# Designing a nanobody against a halobacterial EthD domain protein

How do you grip a surface made mostly of small, uncharged side chains? That is the problem at this site on an EthD domain-containing protein from Halobacteria. Its helices present alanine, serine, threonine, methionine and glutamine beside a few strand and loop residues, so a binder has to cover modest nonpolar patches without stranding the polar groups among them.

Target sequence: MRELTVAFEKRDDLTTAELRDYYHETHAPLVSELPNLVGYEVTFPADPDQSPYDGVARLRFPDADAMSEAMATEVATEMQADATAFADTETMVQVVGETTDLLE

Starting nanobody: QVQLAESGGGLVQAGGSLRLSCAASGRSLKVLQMGWFRQAPGKERDFVAGINVFVSITYYADSVKGRFTITRDNYKNTLYLQMDSLKPEDTAVYYCKGIYVNVRTTELPDVWGQGTLVTVSS

Modelled complex:
Amino acid sequence: MRELTVAFEKRDDLTTAELRDYYHETHAPLVSELPNLVGYEVTFPADPDQSPYDGVARLRFPDADAMSEAMATEVATEMQADATAFADTETMVQVVGETTDLLE
Amino acid sequence: QVQLAESGGGLVQAGGSLRLSCAASGRSLKVLQMGWFRQAPGKERDFVAGINVFVSITYYADSVKGRFTITRDNYKNTLYLQMDSLKPEDTAVYYCKGIYVNVRTTELPDVWGQGTLVTVSS
């Protein structure tokens, strides 16, 4: 499985509640339109004041080619642009790689 | 506004190599995707290669896979296309394209360069 993991900080002008509402109501439905997406999860911190990030998203694809196809689409462009509505895109970090389940 | 300028085109024999460059200049917008397209005489503009800038994932048309390599220098804001094992069928005007976002308005303007001619002789 090929995975994109993204950690993001919220924009300074949003509250945590505004971030989470926007993410669930607007951003996540847009990301869910990506072709070949077989998993999509977000983790919000239990204690935002003690966390270095305001959210961590995980997008899963069957393989590298499936991810490459998805990331070439107009939907991918739109979801990346939409991130500017809730996240500080200058401090976002990402990892692209293979996910290994270590508890089998 | 962002402006794109291609260079590096020319005449080359089949089997040869060329490297195209696309320099970006102008007002700062956030770049999301960049790519190369080509247009042979009398044909539509066809996709050649692209890069999703955020994840640094490259993708290619089947006709150029294994022969062409797209890269980007983030520091210089320059996109490259290394073209190896060139064929007469690769003869075309090559265009650079960028998709940007205006972070204030969320508009997604497309920007095209003026094109550079590549001619591959038999």

Residues are numbered sequentially along each chain, not by an antibody scheme. All structures and binding effects here are computed; none is measured.

## Trial 1: Lys30 to Tyr and Thr106 to Asp

Changing the binder's Lys30 to Tyr and Thr106 to Asp gives a predicted loss against the starting design. Lys30, in CDR1, originally rests on the target's loop residue Thr89, while Thr106, in CDR3, grazes the target's Thr84. The variant has no reliable docking arrangement, and neither change can be blamed alone. Both are dropped.

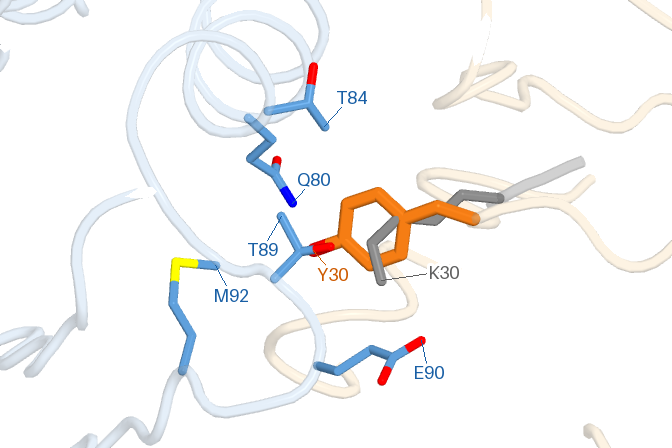
Lys30 (gray) to Tyr (orange), with target residues including Thr84 and Thr89 in blue. These views use one predicted model apiece and draw its polar contacts as dashes; the text goes by what most predictions agree on, which may be fewer bonds.

## Trial 2: Lys30 to Leu and Phe54 to Met

Pairing Lys30 to Leu with Phe54 to Met is predicted to stabilize the complex. Leu30 keeps the contact with the target's Thr89, now without a charge. In CDR2, Phe54 lies against the target's Val6, Met92 and Gln94, with a backbone hydrogen bond to Gln94, whereas Met54 leans on Gln80. The binder's Ile57 also reaches the target's Met71.

Flexible methionine may let the loop settle closer to the helices, but the two changes cannot be credited separately. Both carry forward.

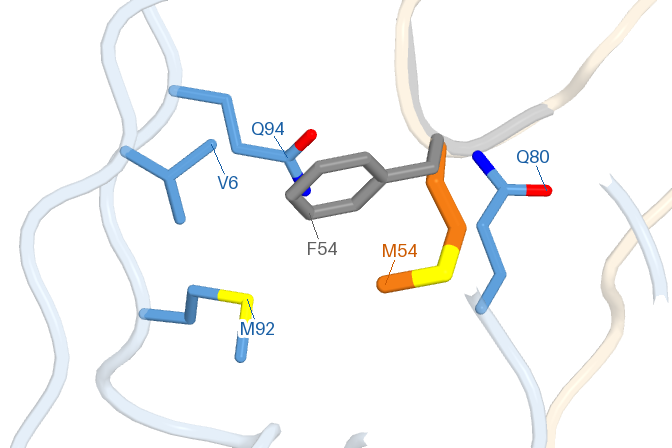
Phe54 to Met, with the target's Val6, Gln80, Met92 and Gln94.

## Trial 3: Gln33 to Lys

Changing Gln33 to Lys in CDR1 brings a predicted gain. Glutamine hydrogen-bonds to the target's Thr77 and the backbone of Met71. Lysine keeps these bonds and adds the backbone of Ala72 and Thr73, where a helix gives way to a loop. Carbonyl oxygens left unpaired at the end of a helix are good partners for an ammonium group, which probably explains the result.

The binder's Tyr59 also gains contact with the target's Ser68 and hydrogen bonds to the Ser68 and Ala72 backbone, although the binder's Asn52 stops packing against Met71. Lys33 is kept.

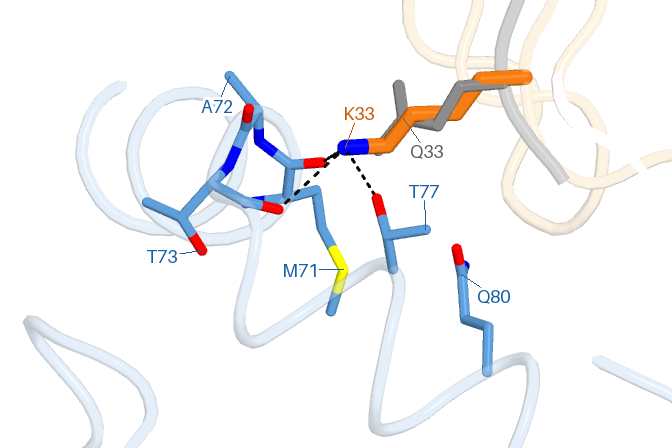
Gln33 to Lys, with the target's Met71, Ala72, Thr73 and Thr77.

## Trial 4: Lys33 to Ile

Lys33 to Ile produces a large predicted loss, and no trustworthy bound structure emerges. Isoleucine's side chain cannot donate hydrogen bonds, so it would leave the target's Thr77 and the Met71 to Thr73 backbone without their partner. Lysine stays.

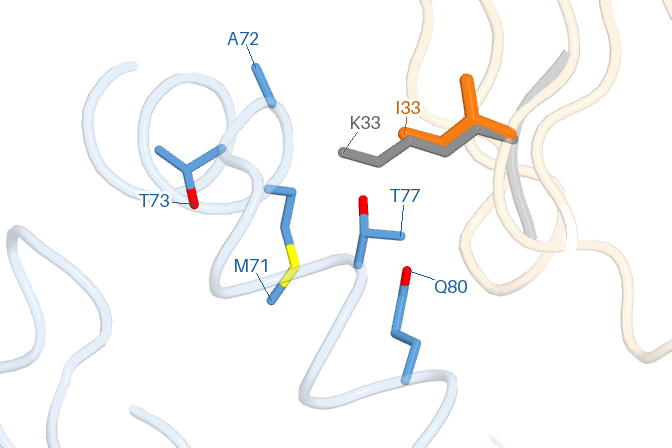
Lys33 to Ile, overlaid on the earlier design's pose, with the target's Met71, Ala72, Thr73 and Thr77.

## Trial 5: Ile57 to Ala

Changing Ile57 to Ala in CDR2 is predicted to destabilize the complex strongly. Isoleucine spans the target's Met67, Ser68 and Met71, while alanine misses Met67. The binder's Asn52 regains its packing on Met71, but Tyr59 loses its Ser68 contact and its hydrogen bonds. Ile57 seems both to cover the methionines and to support its neighbor, and it is retained.

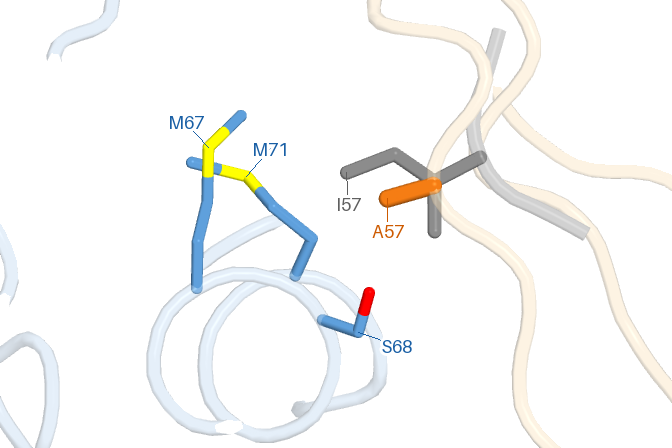
Ile57 to Ala, with the target's Met67, Ser68 and Met71.

## Trial 6: Tyr59 to Met

With Tyr59 changed to Met in CDR2, the predicted loss is large. Tyrosine lies against the target's Ser68 and Ala72 and hydrogen-bonds to the backbone of both. Methionine keeps only the Ala72 packing, which suggests that nonpolar contact alone is not enough here. Tyrosine stays.

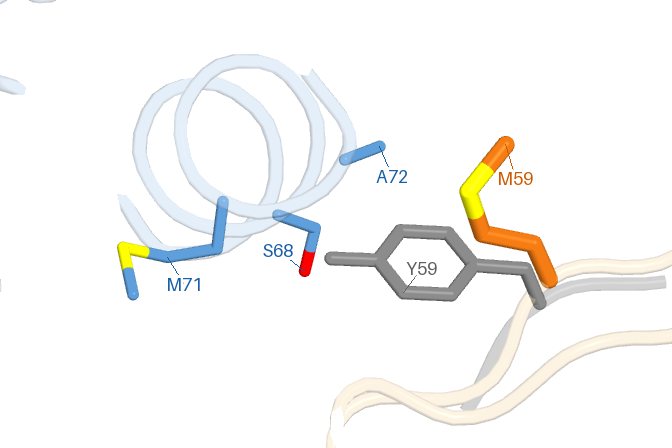
Tyr59 to Met, with the target's Ser68, Met71 and Ala72.

## Trial 7: Tyr59 to Phe

Tyr59 to Phe gives a predicted loss and is not kept. Without the hydroxyl, the ring still meets the target's Ala72, but the hydrogen bonds and Ser68 contact disappear. Elsewhere, the binder's Lys33 and Asn52 gain packing on Ala72 and Met71 respectively, while its Val101 leaves the target's Ala81. The penalty is milder than with methionine, so both ring and hydroxyl appear to contribute.

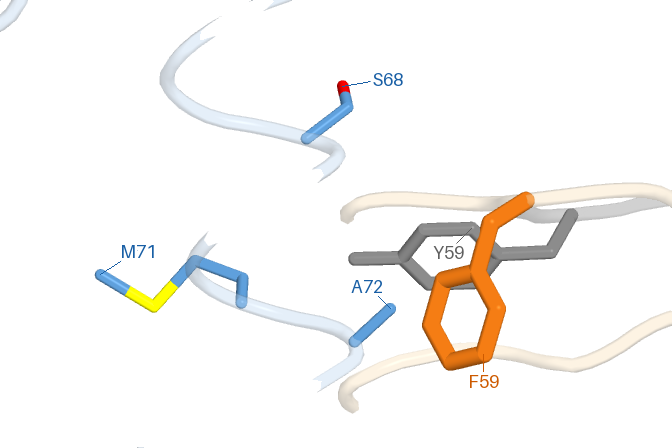
Tyr59 to Phe, with the target's Ser68, Met71 and Ala72.

## Trial 8: Val101 to Asn

Changing Val101 to Asn in CDR3 leads to a large predicted loss. Valine sits on the target's helical Ala81 and Thr84, whereas the asparagine variant cannot be placed with confidence. An amide is costly to strip of water, and the methyl groups on this patch would offer little in return. Valine remains.

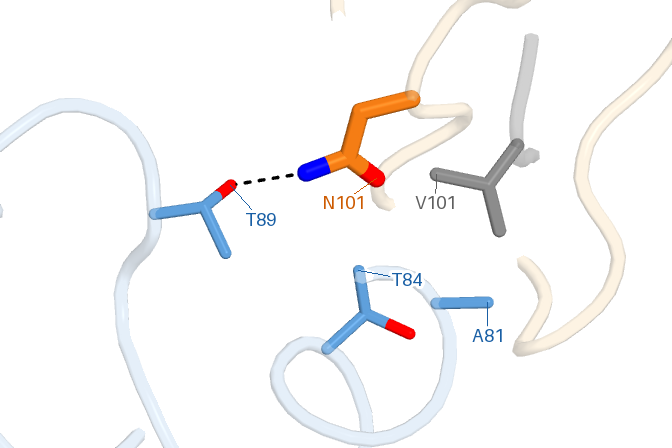
Val101 to Asn, with the target's Ala81, Thr84 and Thr89.

## Trial 9: Tyr59 to Ser

Tyr59 to Ser is predicted to destabilize the complex greatly. Serine has a hydroxyl but makes no lasting contact with the target. It is presumably too short to reach Ser68 and Ala72 as tyrosine does, and the change is discarded.

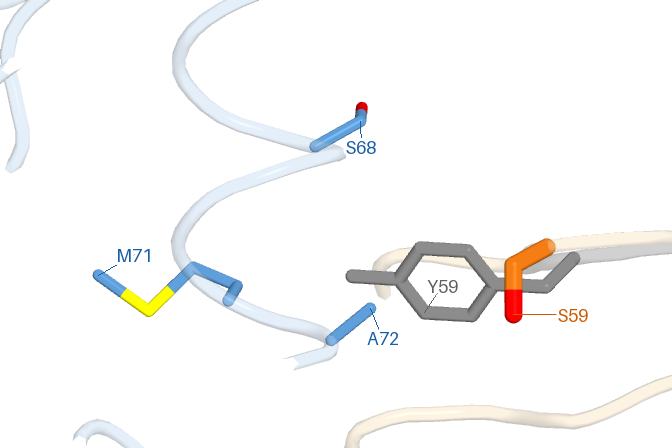
Tyr59 to Ser, with the target's Ser68, Met71 and Ala72.

## Trial 10: Leu30 to Tyr

Leu30 to Tyr leaves predicted binding about the same. The ring keeps the target's Thr89 and adds Thr84. The binder's Met54 also picks up the target's Leu4 and Val6, and Asn52 packs against Met71. These extra contacts bring no clear benefit, so leucine stays.

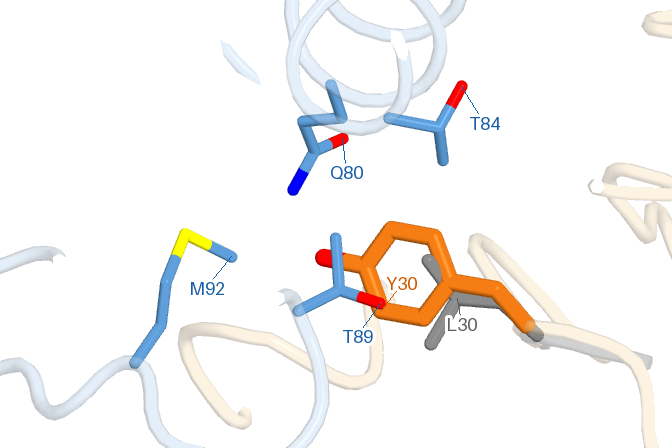
Leu30 to Tyr, with the target's Gln80, Thr84, Thr89 and Met92.

## Trial 11: Tyr59 to Arg

Changing Tyr59 to Arg results in a large predicted loss. Arginine has length and hydrogen-bond donors, yet it only packs against the target's Ala72, forming neither of tyrosine's backbone bonds. A rigid ring probably positions a donor here better than a flexible chain does. Tyr59 is retained.

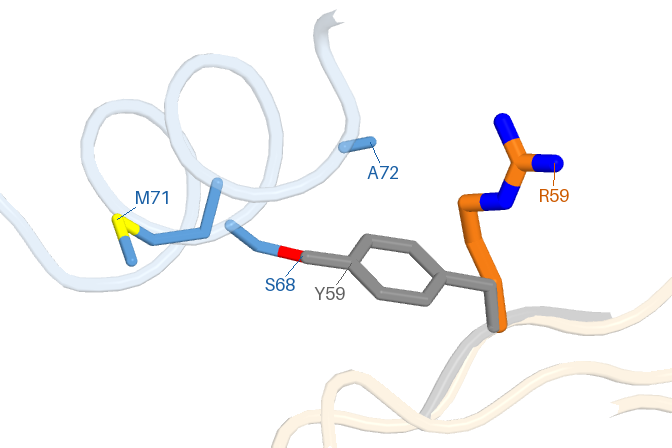
Tyr59 to Arg, with the target's Ser68, Met71 and Ala72.

## Trial 12: Pro109 to Val

Pro109 to Val in CDR3 yields a predicted gain. Neither residue touches the target consistently, so contacts do not explain it. Removing proline's backbone constraint might help the loop position the adjacent Leu108, which lies on the target's Thr77 and Ala81, but that is conjecture. Val109 joins the best design so far.

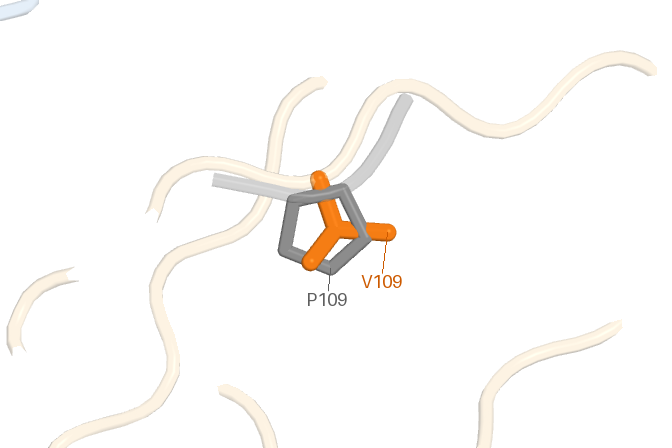
Pro109 to Val, with no target residue near enough to be drawn.

## Trial 13: Val101 to Tyr

Changing Val101 to Tyr is predicted to destabilize the complex. Tyrosine still covers the target's Ala81 and Thr84, but the binder's Leu108 loses its own contact with Ala81. The larger ring may crowd out a neighbor that shares this small patch. Valine stays.

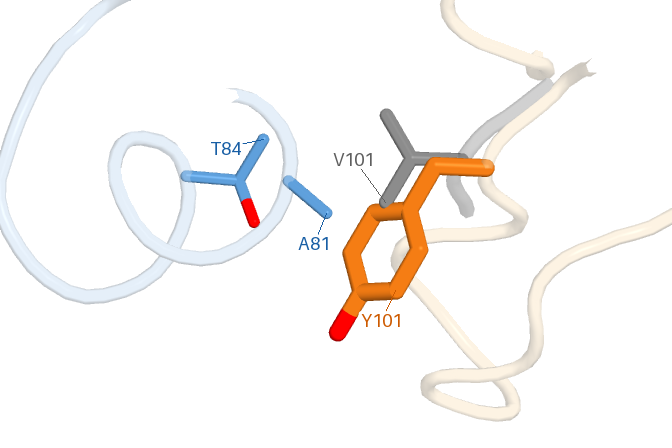
Val101 to Tyr, with the target's Ala81 and Thr84.

## Trial 14: Leu32 to Val

Leu32 to Val in CDR1 makes little predicted difference. Leucine touches the target's Gln80 and Ala81, while valine touches Thr77 and Gln80. The smaller side chain seems to trade one part of the helix face for another, and leucine is kept.

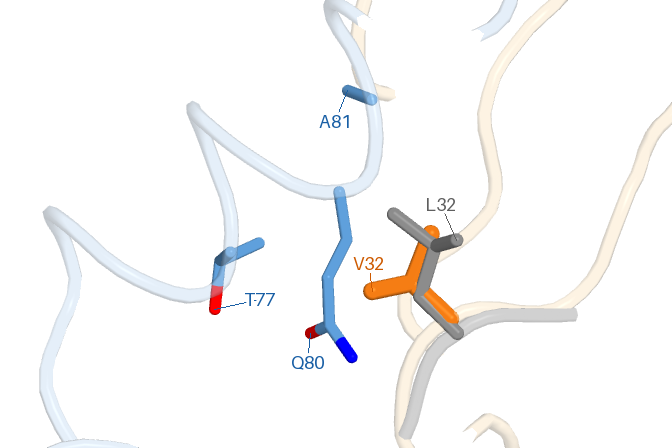
Leu32 to Val, with the target's Thr77, Gln80 and Ala81.

## Trial 15: Leu32 to Phe and Tyr59 to His

Together, Leu32 to Phe and Tyr59 to His give a large predicted loss, with no dependable model of the complex. Phenylalanine may be too bulky where leucine meets the target's Gln80 and Ala81, and histidine may fall short of tyrosine's bonds to Ser68 and Ala72. The other replacements of Tyr59 make histidine a suspect, but this pair cannot settle the matter. Neither change is kept.

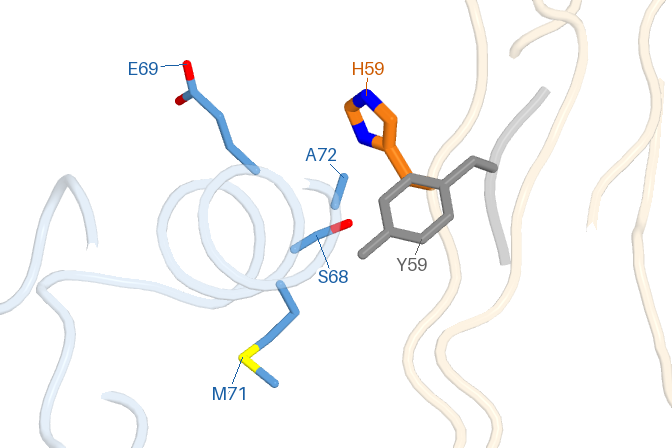
Tyr59 to His, with the target's Ser68, Glu69, Met71 and Ala72.

## Trial 16: Leu30 to Tyr

Leu30 to Tyr, now with Val109 present, again leaves predicted binding essentially unchanged. Tyrosine rests on the target's Thr89 as leucine does, while the binder's Met54 gains contact with the target's Leu4 and a backbone hydrogen bond to Gln94. Leucine stays. This tolerance of tyrosine casts suspicion on Asp106 in trial 1, although the surrounding sequence differs there.

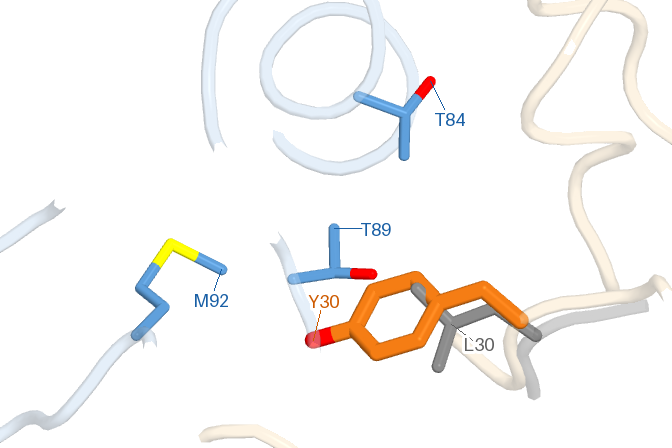
Leu30 to Tyr, with the target's Thr84, Thr89 and Met92.

## Trial 17: Ile99 to Thr

Changing Ile99 to Thr in CDR3 is roughly neutral for predicted binding. Both residues only brush the target's Thr77. The binder's Lys33, however, exchanges its bonds to the Met71, Ala72 and Thr73 backbone for a salt bridge with the target's Glu74 and packing on Thr77. The two arrangements appear to serve about equally well, and isoleucine is retained.

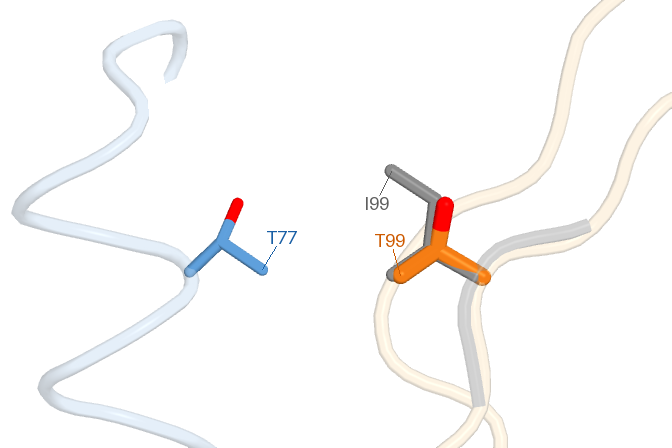
Ile99 to Thr, with the target's Thr77.

## The resulting design

The best design overall comes from trial 12 and carries Lys30 to Leu, Gln33 to Lys, Phe54 to Met and Pro109 to Val. It shows a large predicted gain over the start, with a confidently modelled interface.

Final nanobody: QVQLAESGGGLVQAGGSLRLSCAASGRSLLVLKMGWFRQAPGKERDFVAGINVMVSITYYADSVKGRFTITRDNYKNTLYLQMDSLKPEDTAVYYCKGIYVNVRTTELVDVWGQGTLVTVSS

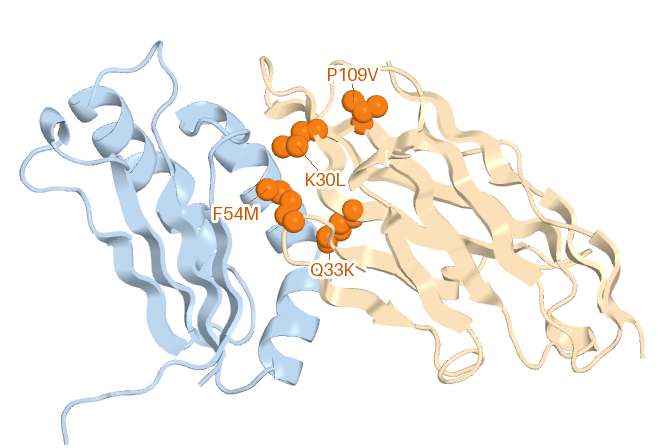
The whole final complex, with the target pale blue, the binder pale orange and the side chains that differ from the start as orange spheres.

## What this target wants from a binder

The predictions favor hydrogen-bond donors directed at the target's backbone from Ser68 to Thr73. At binder position 33, that means lysine, which can alternatively pair with the target's Glu74. At position 59, it means tyrosine, whose ring and hydroxyl no tested substitute matches. The binder's Asn52 also bonds to the target's Met71 and Gln80, though it is never varied.

Around these polar contacts, the predictions favor aliphatic side chains of moderate size: Ile57 over the target's Met67 and Met71, Val101 on Ala81 and Thr84, and leucine or valine at binder position 32. Position 30 accepts leucine or tyrosine. Met54 is supported only in combination with Leu30, and Val109 helps without any steady target contact.

The changes to avoid, according to the predictions, are a nonpolar residue at 33, a shortened side chain at 57, any of the tested replacements for Tyr59, and a polar or bulky residue at 101.